Biochemist: An arginine on one of the target's strands meets a glutamate and two phenylalanines of our antibody Fv. The target is a YmaF family protein from Eubacteriales, possibly just one domain.

Target sequence: MYTSDYHVHSYNSRTSLTNGHIHCMDGITGNGIPYSSSHVHYYCGVTTFDDGHVHYYRGATGPEIYLPGGGHTHAYSGCTTHDFAHAHAYSGQTSNADFPHLFNKAYK

Starting Fv: VH: QVQLVQSGAEVKKPGSSVKVSCKASGGSFSYDLFHWVRQAPGQGLEWIGRIFPVSGSTNYNQKFKGRATITADKSTSTAYMELSSLRSEDTAVYYCAREPFSNFGNLDYWGQGTLVTVSS VL: QIQLTQSPSSLSASVGDRVTITCSASSSIINLYWYQQKPGKAPKAWIYYTDNLESGVPSRFSGSGSGTDYTLTISSLQPEDFATYYCQQYYNEILTFGGGTKVEIK

Predicted starting complex, target first:
Amino acid sequence: MYTSDYHVHSYNSRTSLTNGHIHCMDGITGNGIPYSSSHVHYYCGVTTFDDGHVHYYRGATGPEIYLPGGGHTHAYSGCTTHDFAHAHAYSGQTSNADFPHLFNKAYK
Amino acid sequence: QVQLVQSGAEVKKPGSSVKVSCKASGGSFSYDLFHWVRQAPGQGLEWIGRIFPVSGSTNYNQKFKGRATITADKSTSTAYMELSSLRSEDTAVYYCAREPFSNFGNLDYWGQGTLVTVSS
Amino acid sequence: QIQLTQSPSSLSASVGDRVTITCSASSSIINLYWYQQKPGKAPKAWIYYTDNLESGVPSRFSGSGSGTDYTLTISSLQPEDFATYYCQQYYNEILTFGGGTKVEIK
Repeated sequence: MYTSDYHVHSYNSRTSLTNGHIHCMDGITGNGIPYSSSHVHYYCGVTTFDDGHVHYYRGATGPEIYLPGGGHTHAYSGCTTHDFAHAHAYSGQTSNADFPHLFNKAYK
Repeated sequence: QVQLVQSGAEVKKPGSSVKVSCKASGGSFSYDLFHWVRQAPGQGLEWIGRIFPVSGSTNYNQKFKGRATITADKSTSTAYMELSSLRSEDTAVYYCAREPFSNFGNLDYWGQGTLVTVSS
Repeated sequence: QIQLTQSPSSLSASVGDRVTITCSASSSIINLYWYQQKPGKAPKAWIYYTDNLESGVPSRFSGSGSGTDYTLTISSLQPEDFATYYCQQYYNEILTFGGGTKVEIK
């Protein structure tokens, strides 16, 4: 049984190819937030510096997706900020849950 | 400590425009979001829109789209809201408020408000 | 666009009373926010993410709810709590406010 509290997910993905370049996204979500009969996570960050600039992103994941071998992930999608007259789309799935309270870590 | 200091009260005629300023200090102006919220006398709060200064990205309440323009000047840490084609129902106190980039939706610091009176 | 309906629109209560204010959303939301506003003053952030008290907010305040139905509760009303309370939601970069609940001394 998974609780919606006190766990996070990592994520790593590439943005869409827009304006002849891509950026990479890498980060850790906030803790789980109850939603319906599942939970979601907020995430935010800055892309890698590519083609002379960065973009910013923020959003919420979808509900949990159970894995056959145990644990769960979340899908995410969205668009970065409009910077330098363009934006990039992104989508992906997080890693399996990471329970930092078992290692005296705190995330918010 | 974050502080938001707004420009002074204004009296305007119908059909004109007003531009209200909001100078931020004590925070990371470029990387936070700044919202504009108004309150007509004796009424509730009404969201106008917001800006993310690092990118210049804006979002507006559809009611104000076409009349409201929100801008930011990163060099002076100042956000602006301009409302055009003023009517008497635009008489209100106009507030700016900050949303931290990582604390979604939370308007944690507010300016003192700017009274805009629209009368002939 | 999501609409928020606060109830009641006003109430009169005595110091020491338990006060409950409700906020109902027209469709399911993730989180709800509460603001306190005193006459002639700007609103103050009070509760974020449904049940987290802002720094300096007394522990007699609490928030709860999920889906469409949310509450703000004051366990024992104090003189400084007489104010108007607004709920707010945030979804897809759009904010909306409830109509407010004015808490008055009886």

HC and LC mark the antibody's heavy and light chains, each numbered sequentially. How does it sit?

Structural biologist: Every structure and binding change here is a computed prediction, not an observation. That arginine, target Arg58, forms a salt bridge with HC Glu99 and lies against HC Phe101 and Phe104, all in CDR-H3. HC Tyr31, Phe52 and Val54 gather around target Tyr56, while the light chain covers target Tyr35, Val40 and Tyr42.

Biochemist: HC Phe101 touches target Cys44, Tyr56 and Arg58, and its backbone hydrogen-bonds to that arginine. Evaluate how phenylalanine 101 to aspartate affects affinity.

Structural biologist: Predicted affinity decreases, and the mutant has no reliable binding position. An acid near arginine sounds attractive, but probably cannot replace the ring's broad surface.

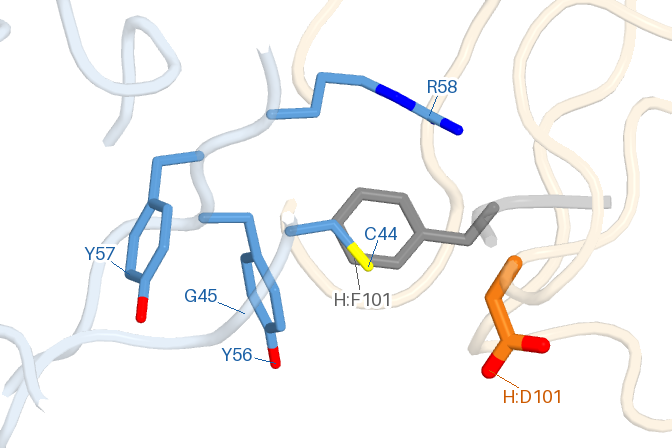
HC phenylalanine 101 (gray) to aspartate (orange), with target residues including Cys44, Tyr56 and Arg58 in blue. These views use one predicted model apiece and draw its polar contacts as dashes; the text counts only contacts that most of the models share.

Biochemist: With HC phenylalanine 101 to tryptophan, at those same contacts, does the mutant bind less or more avidly than the parent?

Structural biologist: Less avidly, by prediction, and its placement is uncertain. Being aromatic seems insufficient; the larger ring may not fit.

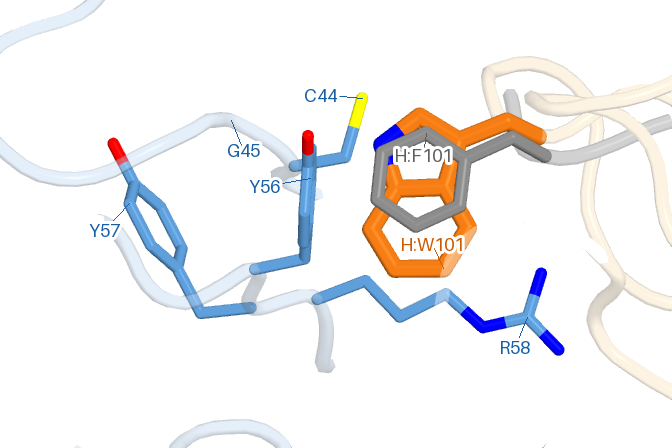
HC phenylalanine 101 to tryptophan, beside target Cys44, Tyr56 and Arg58.

Biochemist: LC Glu93, in CDR-L3, makes no consistent target contact. Does glutamate 93 to glutamine push affinity up or down?

Structural biologist: Down, in the model, with no dependable docking. The change keeps the size but removes a negative charge, which may help attract target Arg58 even without steady contact.

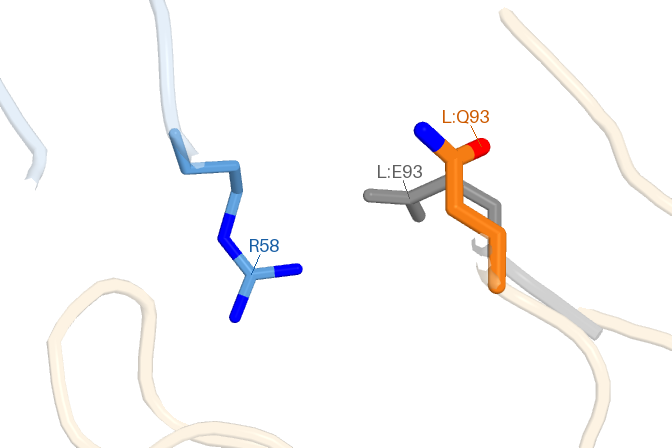
LC glutamate 93 to glutamine, near target Arg58.

Biochemist: Back at the ring against target Cys44, Tyr56 and Arg58, would I regret ordering HC phenylalanine 101 to arginine?

Structural biologist: Probably; predicted binding gets worse, and no clear arrangement emerges. Losing the ring likely costs packing, and the new positive charge may repel target Arg58.

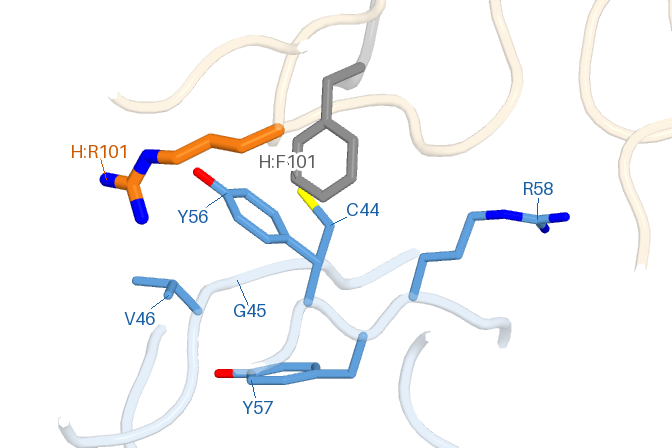
HC phenylalanine 101 to arginine, with target Cys44, Val46, Tyr56 and Arg58.

Biochemist: HC Ser55, in CDR-H2, grazes the target loop of Thr81, His82 and Asp83. What does serine 55 to alanine do to affinity?

Structural biologist: It is predicted to lower it, leaving the complex poorly defined. The hydroxyl may suit that polar loop, though such faint contacts hardly explain the result.

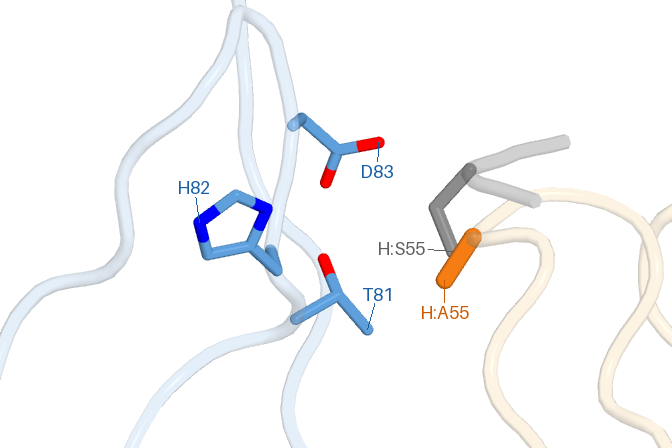
HC serine 55 to alanine, beside target Thr81, His82 and Asp83.

Biochemist: LC Tyr90, in CDR-L3, just brushes target Arg58. Assess tyrosine 90 to phenylalanine.

Structural biologist: Computed affinity increases, and this mutant becomes the parent. The ring still only brushes the arginine, so the contacts give no clear reason. Perhaps the hydroxyl is awkward to bury there.

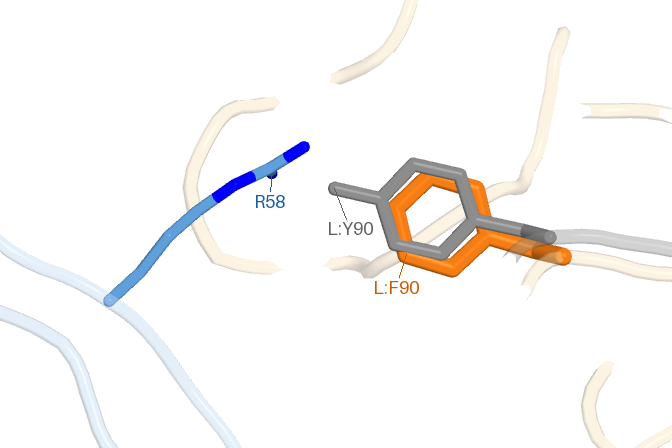
LC tyrosine 90 to phenylalanine, near target Arg58.

Biochemist: In this parent, HC Phe101 meets target Tyr57 as well as Cys44, Tyr56 and Arg58. Does phenylalanine 101 to methionine bind less or more avidly?

Structural biologist: Far less avidly, the prediction says, with no trustworthy placement. Methionine is hydrophobic but flexible, which suggests that this patch needs the flat, rigid shape of a phenyl ring.

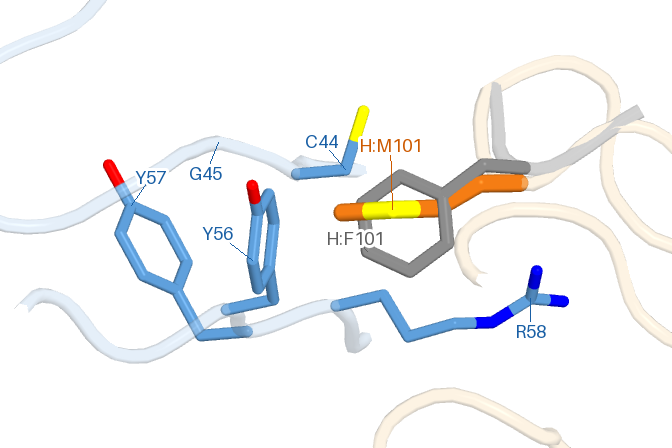
HC phenylalanine 101 to methionine, beside target Cys44, Tyr56, Tyr57 and Arg58.

Biochemist: LC Ile30, in CDR-L1, rests against target Ile33, Tyr35 and Val40. In your view, does isoleucine 30 to tryptophan move affinity up or down?

Structural biologist: Down, as modelled, and the binding position becomes unclear. Isoleucine seems to fit these hydrophobic strand residues, whereas tryptophan may crowd them.

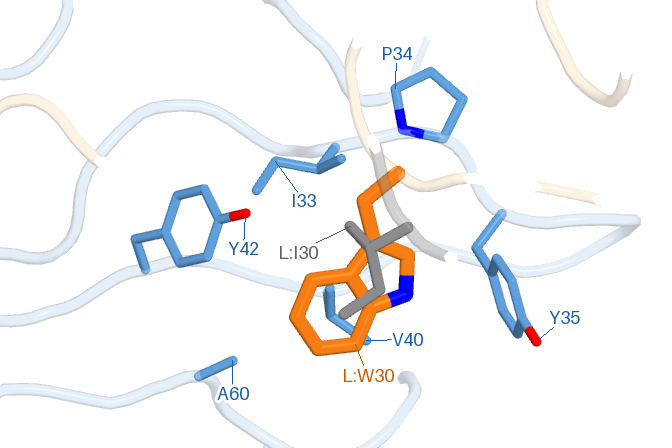
LC isoleucine 30 to tryptophan, with target Ile33, Tyr35, Val40 and Tyr42.

Biochemist: HC Leu33, in CDR-H1, leans on target Arg58. Is leucine 33 to glutamate an order I'd regret?

Structural biologist: Probably; expected binding gets much worse, with no convincing docked structure. A possible salt bridge may not repay putting a charge where a nonpolar side chain packs.

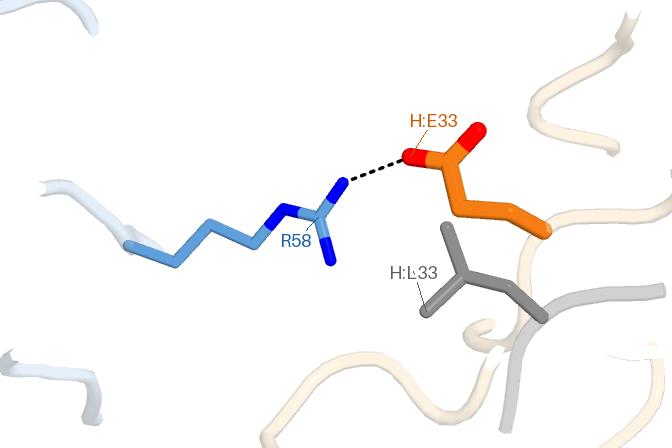
HC leucine 33 to glutamate, near target Arg58.

Biochemist: HC Pro100, in CDR-H3, scarcely reaches target Arg58. What does proline 100 to lysine do?

Structural biologist: It raises predicted affinity, so the parent now carries it alongside LC Phe90. Contact with the arginine stays marginal and doesn't explain the gain. Removing proline's backbone constraint might let the loop settle better.

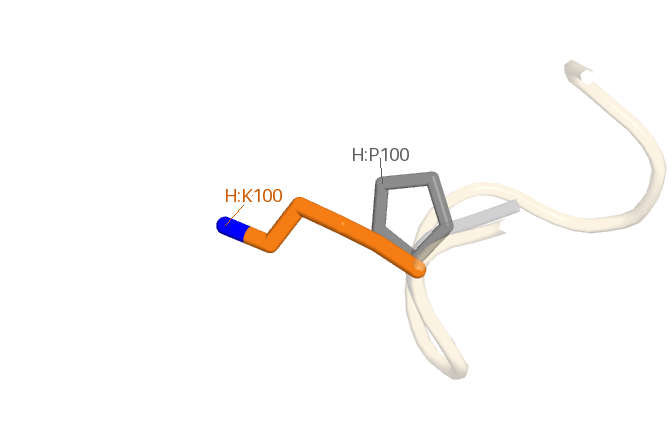
HC proline 100 to lysine, with no target residue close enough to draw.

Biochemist: LC Ser28, in CDR-L1, sits against target Tyr35. Evaluate serine 28 to tyrosine.

Structural biologist: There is no discernible effect on computed affinity, so the parent keeps serine. Tyrosine retains the contact and also reaches target Ser36, but extra surface here apparently adds little.

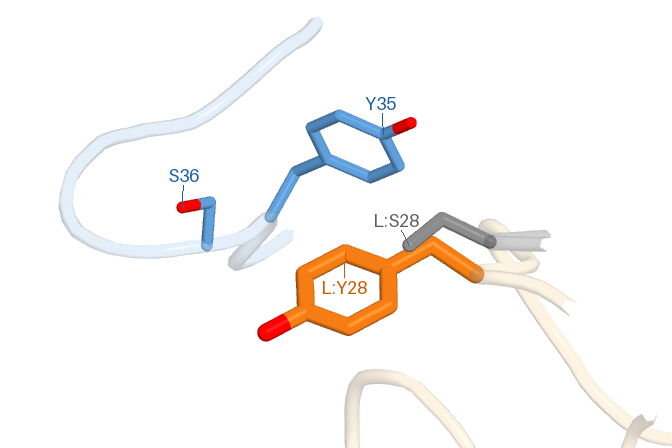
LC serine 28 to tyrosine, beside target Tyr35 and Ser36.

Biochemist: HC Leu33 now only skims target Arg58. Does leucine 33 to lysine bind less or more avidly than the parent?

Structural biologist: Much less avidly in the prediction, without a reliable orientation. Both charges fare badly here, so I suspect leucine provides nonpolar support for the surrounding binding loops.

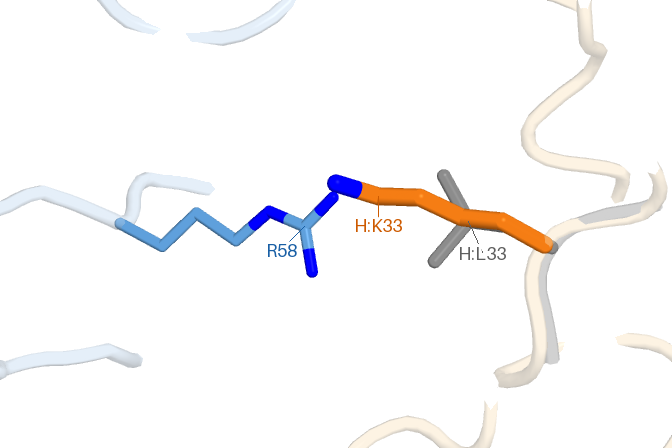
HC leucine 33 to lysine, overlaid on the parent's pose near target Arg58.

Biochemist: HC Phe104 spans target Tyr42, Tyr43, Cys44, Arg58 and Gly59. Does phenylalanine 104 to tryptophan send affinity up or down?

Structural biologist: Down, by prediction. Tryptophan loses target Gly59 while keeping the other contacts. Glycine lets a ring lie close to the strand backbone, and the bulkier ring may sit less snugly.

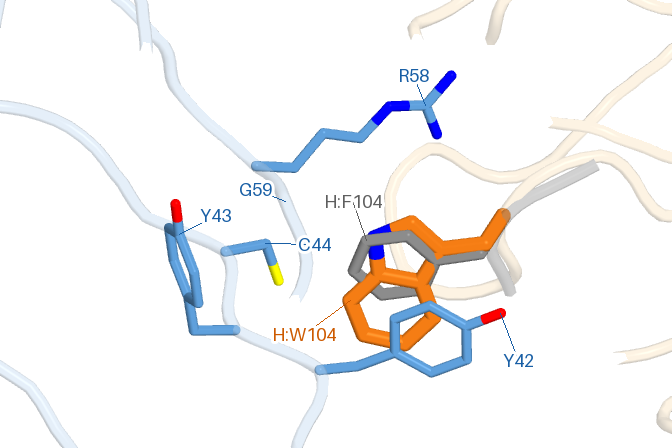
HC phenylalanine 104 to tryptophan, with target Tyr42, Tyr43, Cys44, Arg58 and Gly59.

Biochemist: HC Asn106, in CDR-H3, has no lasting contact with the target. Would I regret ordering asparagine 106 to leucine?

Structural biologist: No, it improves modelled binding and joins the parent. Leucine lies against target Lys108, as HC Asn103 and the framework residue LC Tyr48 now do. HC Ser102 also gains a hydrogen bond to the backbone of target Ala106. Leucine probably offers a nonpolar surface for the lysine's hydrocarbon stretch, helping to hold the target's C-terminal tail.

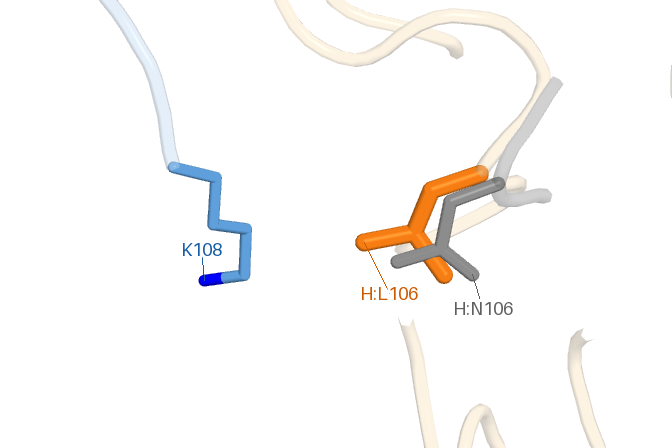
HC asparagine 106 to leucine, beside target Lys108.

Biochemist: HC Phe101 still contacts target Cys44, Tyr56, Tyr57 and Arg58. What does phenylalanine 101 to glutamate do to affinity?

Structural biologist: It lowers it in the model. Glutamate keeps the backbone hydrogen bond to target Arg58 but packs only against Cys44. Elsewhere, HC Leu33 gains target Arg58 and HC Ser102 gains target Tyr107, while HC Tyr31, HC Phe52 and LC Ser28 lose target Tyr56, Thr81 and Tyr35, respectively. The phenyl ring seems to help seat the whole interface.

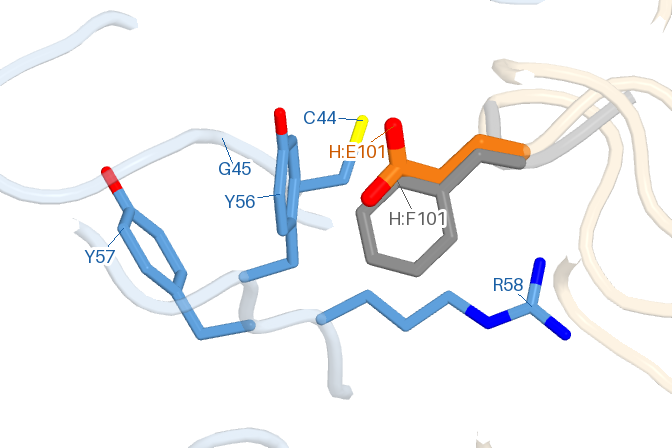
HC phenylalanine 101 to glutamate, with target Cys44, Tyr56, Tyr57 and Arg58.

Biochemist: HC Phe52, in CDR-H2, bridges target Tyr56 and Thr81. Assess phenylalanine 52 to leucine.

Structural biologist: Predicted affinity decreases. Leucine keeps target Tyr56 but loses Thr81, and the hydrogen bond from HC Ser102 to target Ala106 disappears. The smaller side chain probably cannot span both strand and loop.

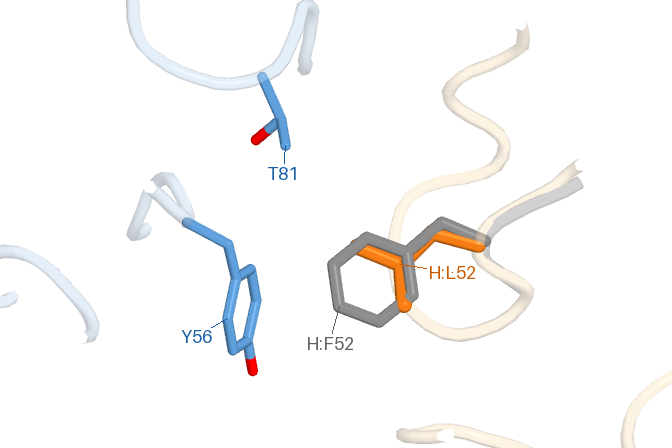
HC phenylalanine 52 to leucine, beside target Tyr56 and Thr81.

Biochemist: LC Ile29, in CDR-L1, makes only glancing contact with target Tyr35. Does isoleucine 29 to arginine bind less or more avidly?

Structural biologist: Far less avidly, as computed, with no well-defined complex. That light contact cannot account for it. Isoleucine may anchor the loop from within, where a charge would be disruptive.

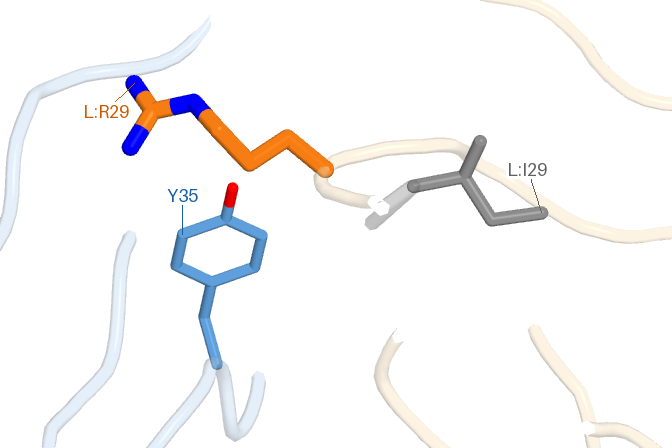
LC isoleucine 29 to arginine, overlaid on the parent's pose near target Tyr35.

Biochemist: HC Glu99 forms a salt bridge with target Arg58. Does glutamate 99 to arginine push affinity up or down?

Structural biologist: Sharply down, by prediction, and the antibody cannot be placed with confidence. Reversing the charge presumably turns attraction into repulsion.

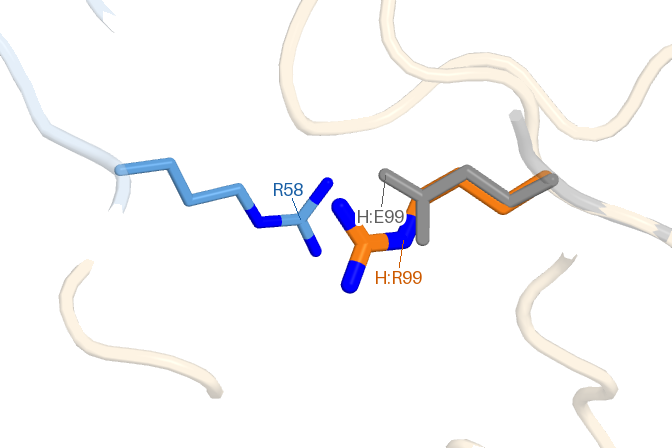
HC glutamate 99 to arginine, overlaid on the parent's pose near target Arg58.

Biochemist: Which design comes out best overall?

Structural biologist: The one combining LC tyrosine 90 to phenylalanine, HC proline 100 to lysine and HC asparagine 106 to leucine. It is predicted to bind far better than the start, with moderate confidence in its interface.

Final Fv: VH: QVQLVQSGAEVKKPGSSVKVSCKASGGSFSYDLFHWVRQAPGQGLEWIGRIFPVSGSTNYNQKFKGRATITADKSTSTAYMELSSLRSEDTAVYYCAREKFSNFGLLDYWGQGTLVTVSS VL: QIQLTQSPSSLSASVGDRVTITCSASSSIINLYWYQQKPGKAPKAWIYYTDNLESGVPSRFSGSGSGTDYTLTISSLQPEDFATYYCQQFYNEILTFGGGTKVEIK

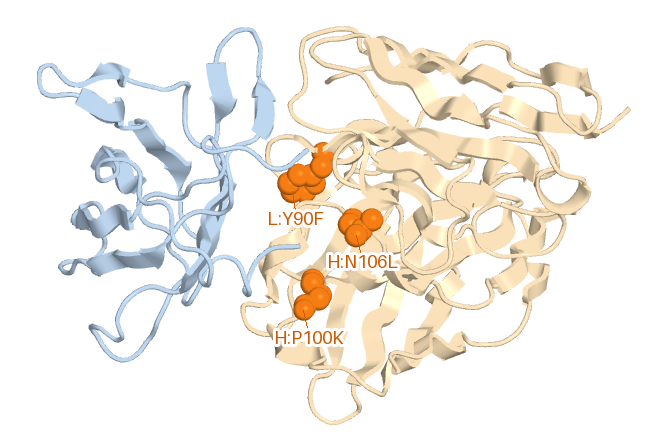
The whole final complex, with the target pale blue, the antibody pale orange and side chains that differ from the start as orange spheres.

Biochemist: So what does this target want from a binder?

Structural biologist: The predictions favor surrounding target Arg58 with acids and phenyl rings. In the final design, HC Glu99 and LC Glu93 both form salt bridges with it, while HC Phe101, HC Phe104 and LC Phe90 pack against it. On the flanks, they favor HC Phe52 across target Tyr56 and Thr81, the compact hydrophobic LC Ile30 by target Tyr35, and nonpolar HC Leu106 against target Lys108. Lysine is preferred to proline at HC position 100, for uncertain reasons.

They argue against replacing HC Phe101, enlarging HC Phe104 or LC Ile30 to tryptophan, and removing either acid's negative charge or the hydroxyl of HC Ser55. They also favor keeping charge away from HC Leu33 and LC Ile29, however little those side chains touch the target.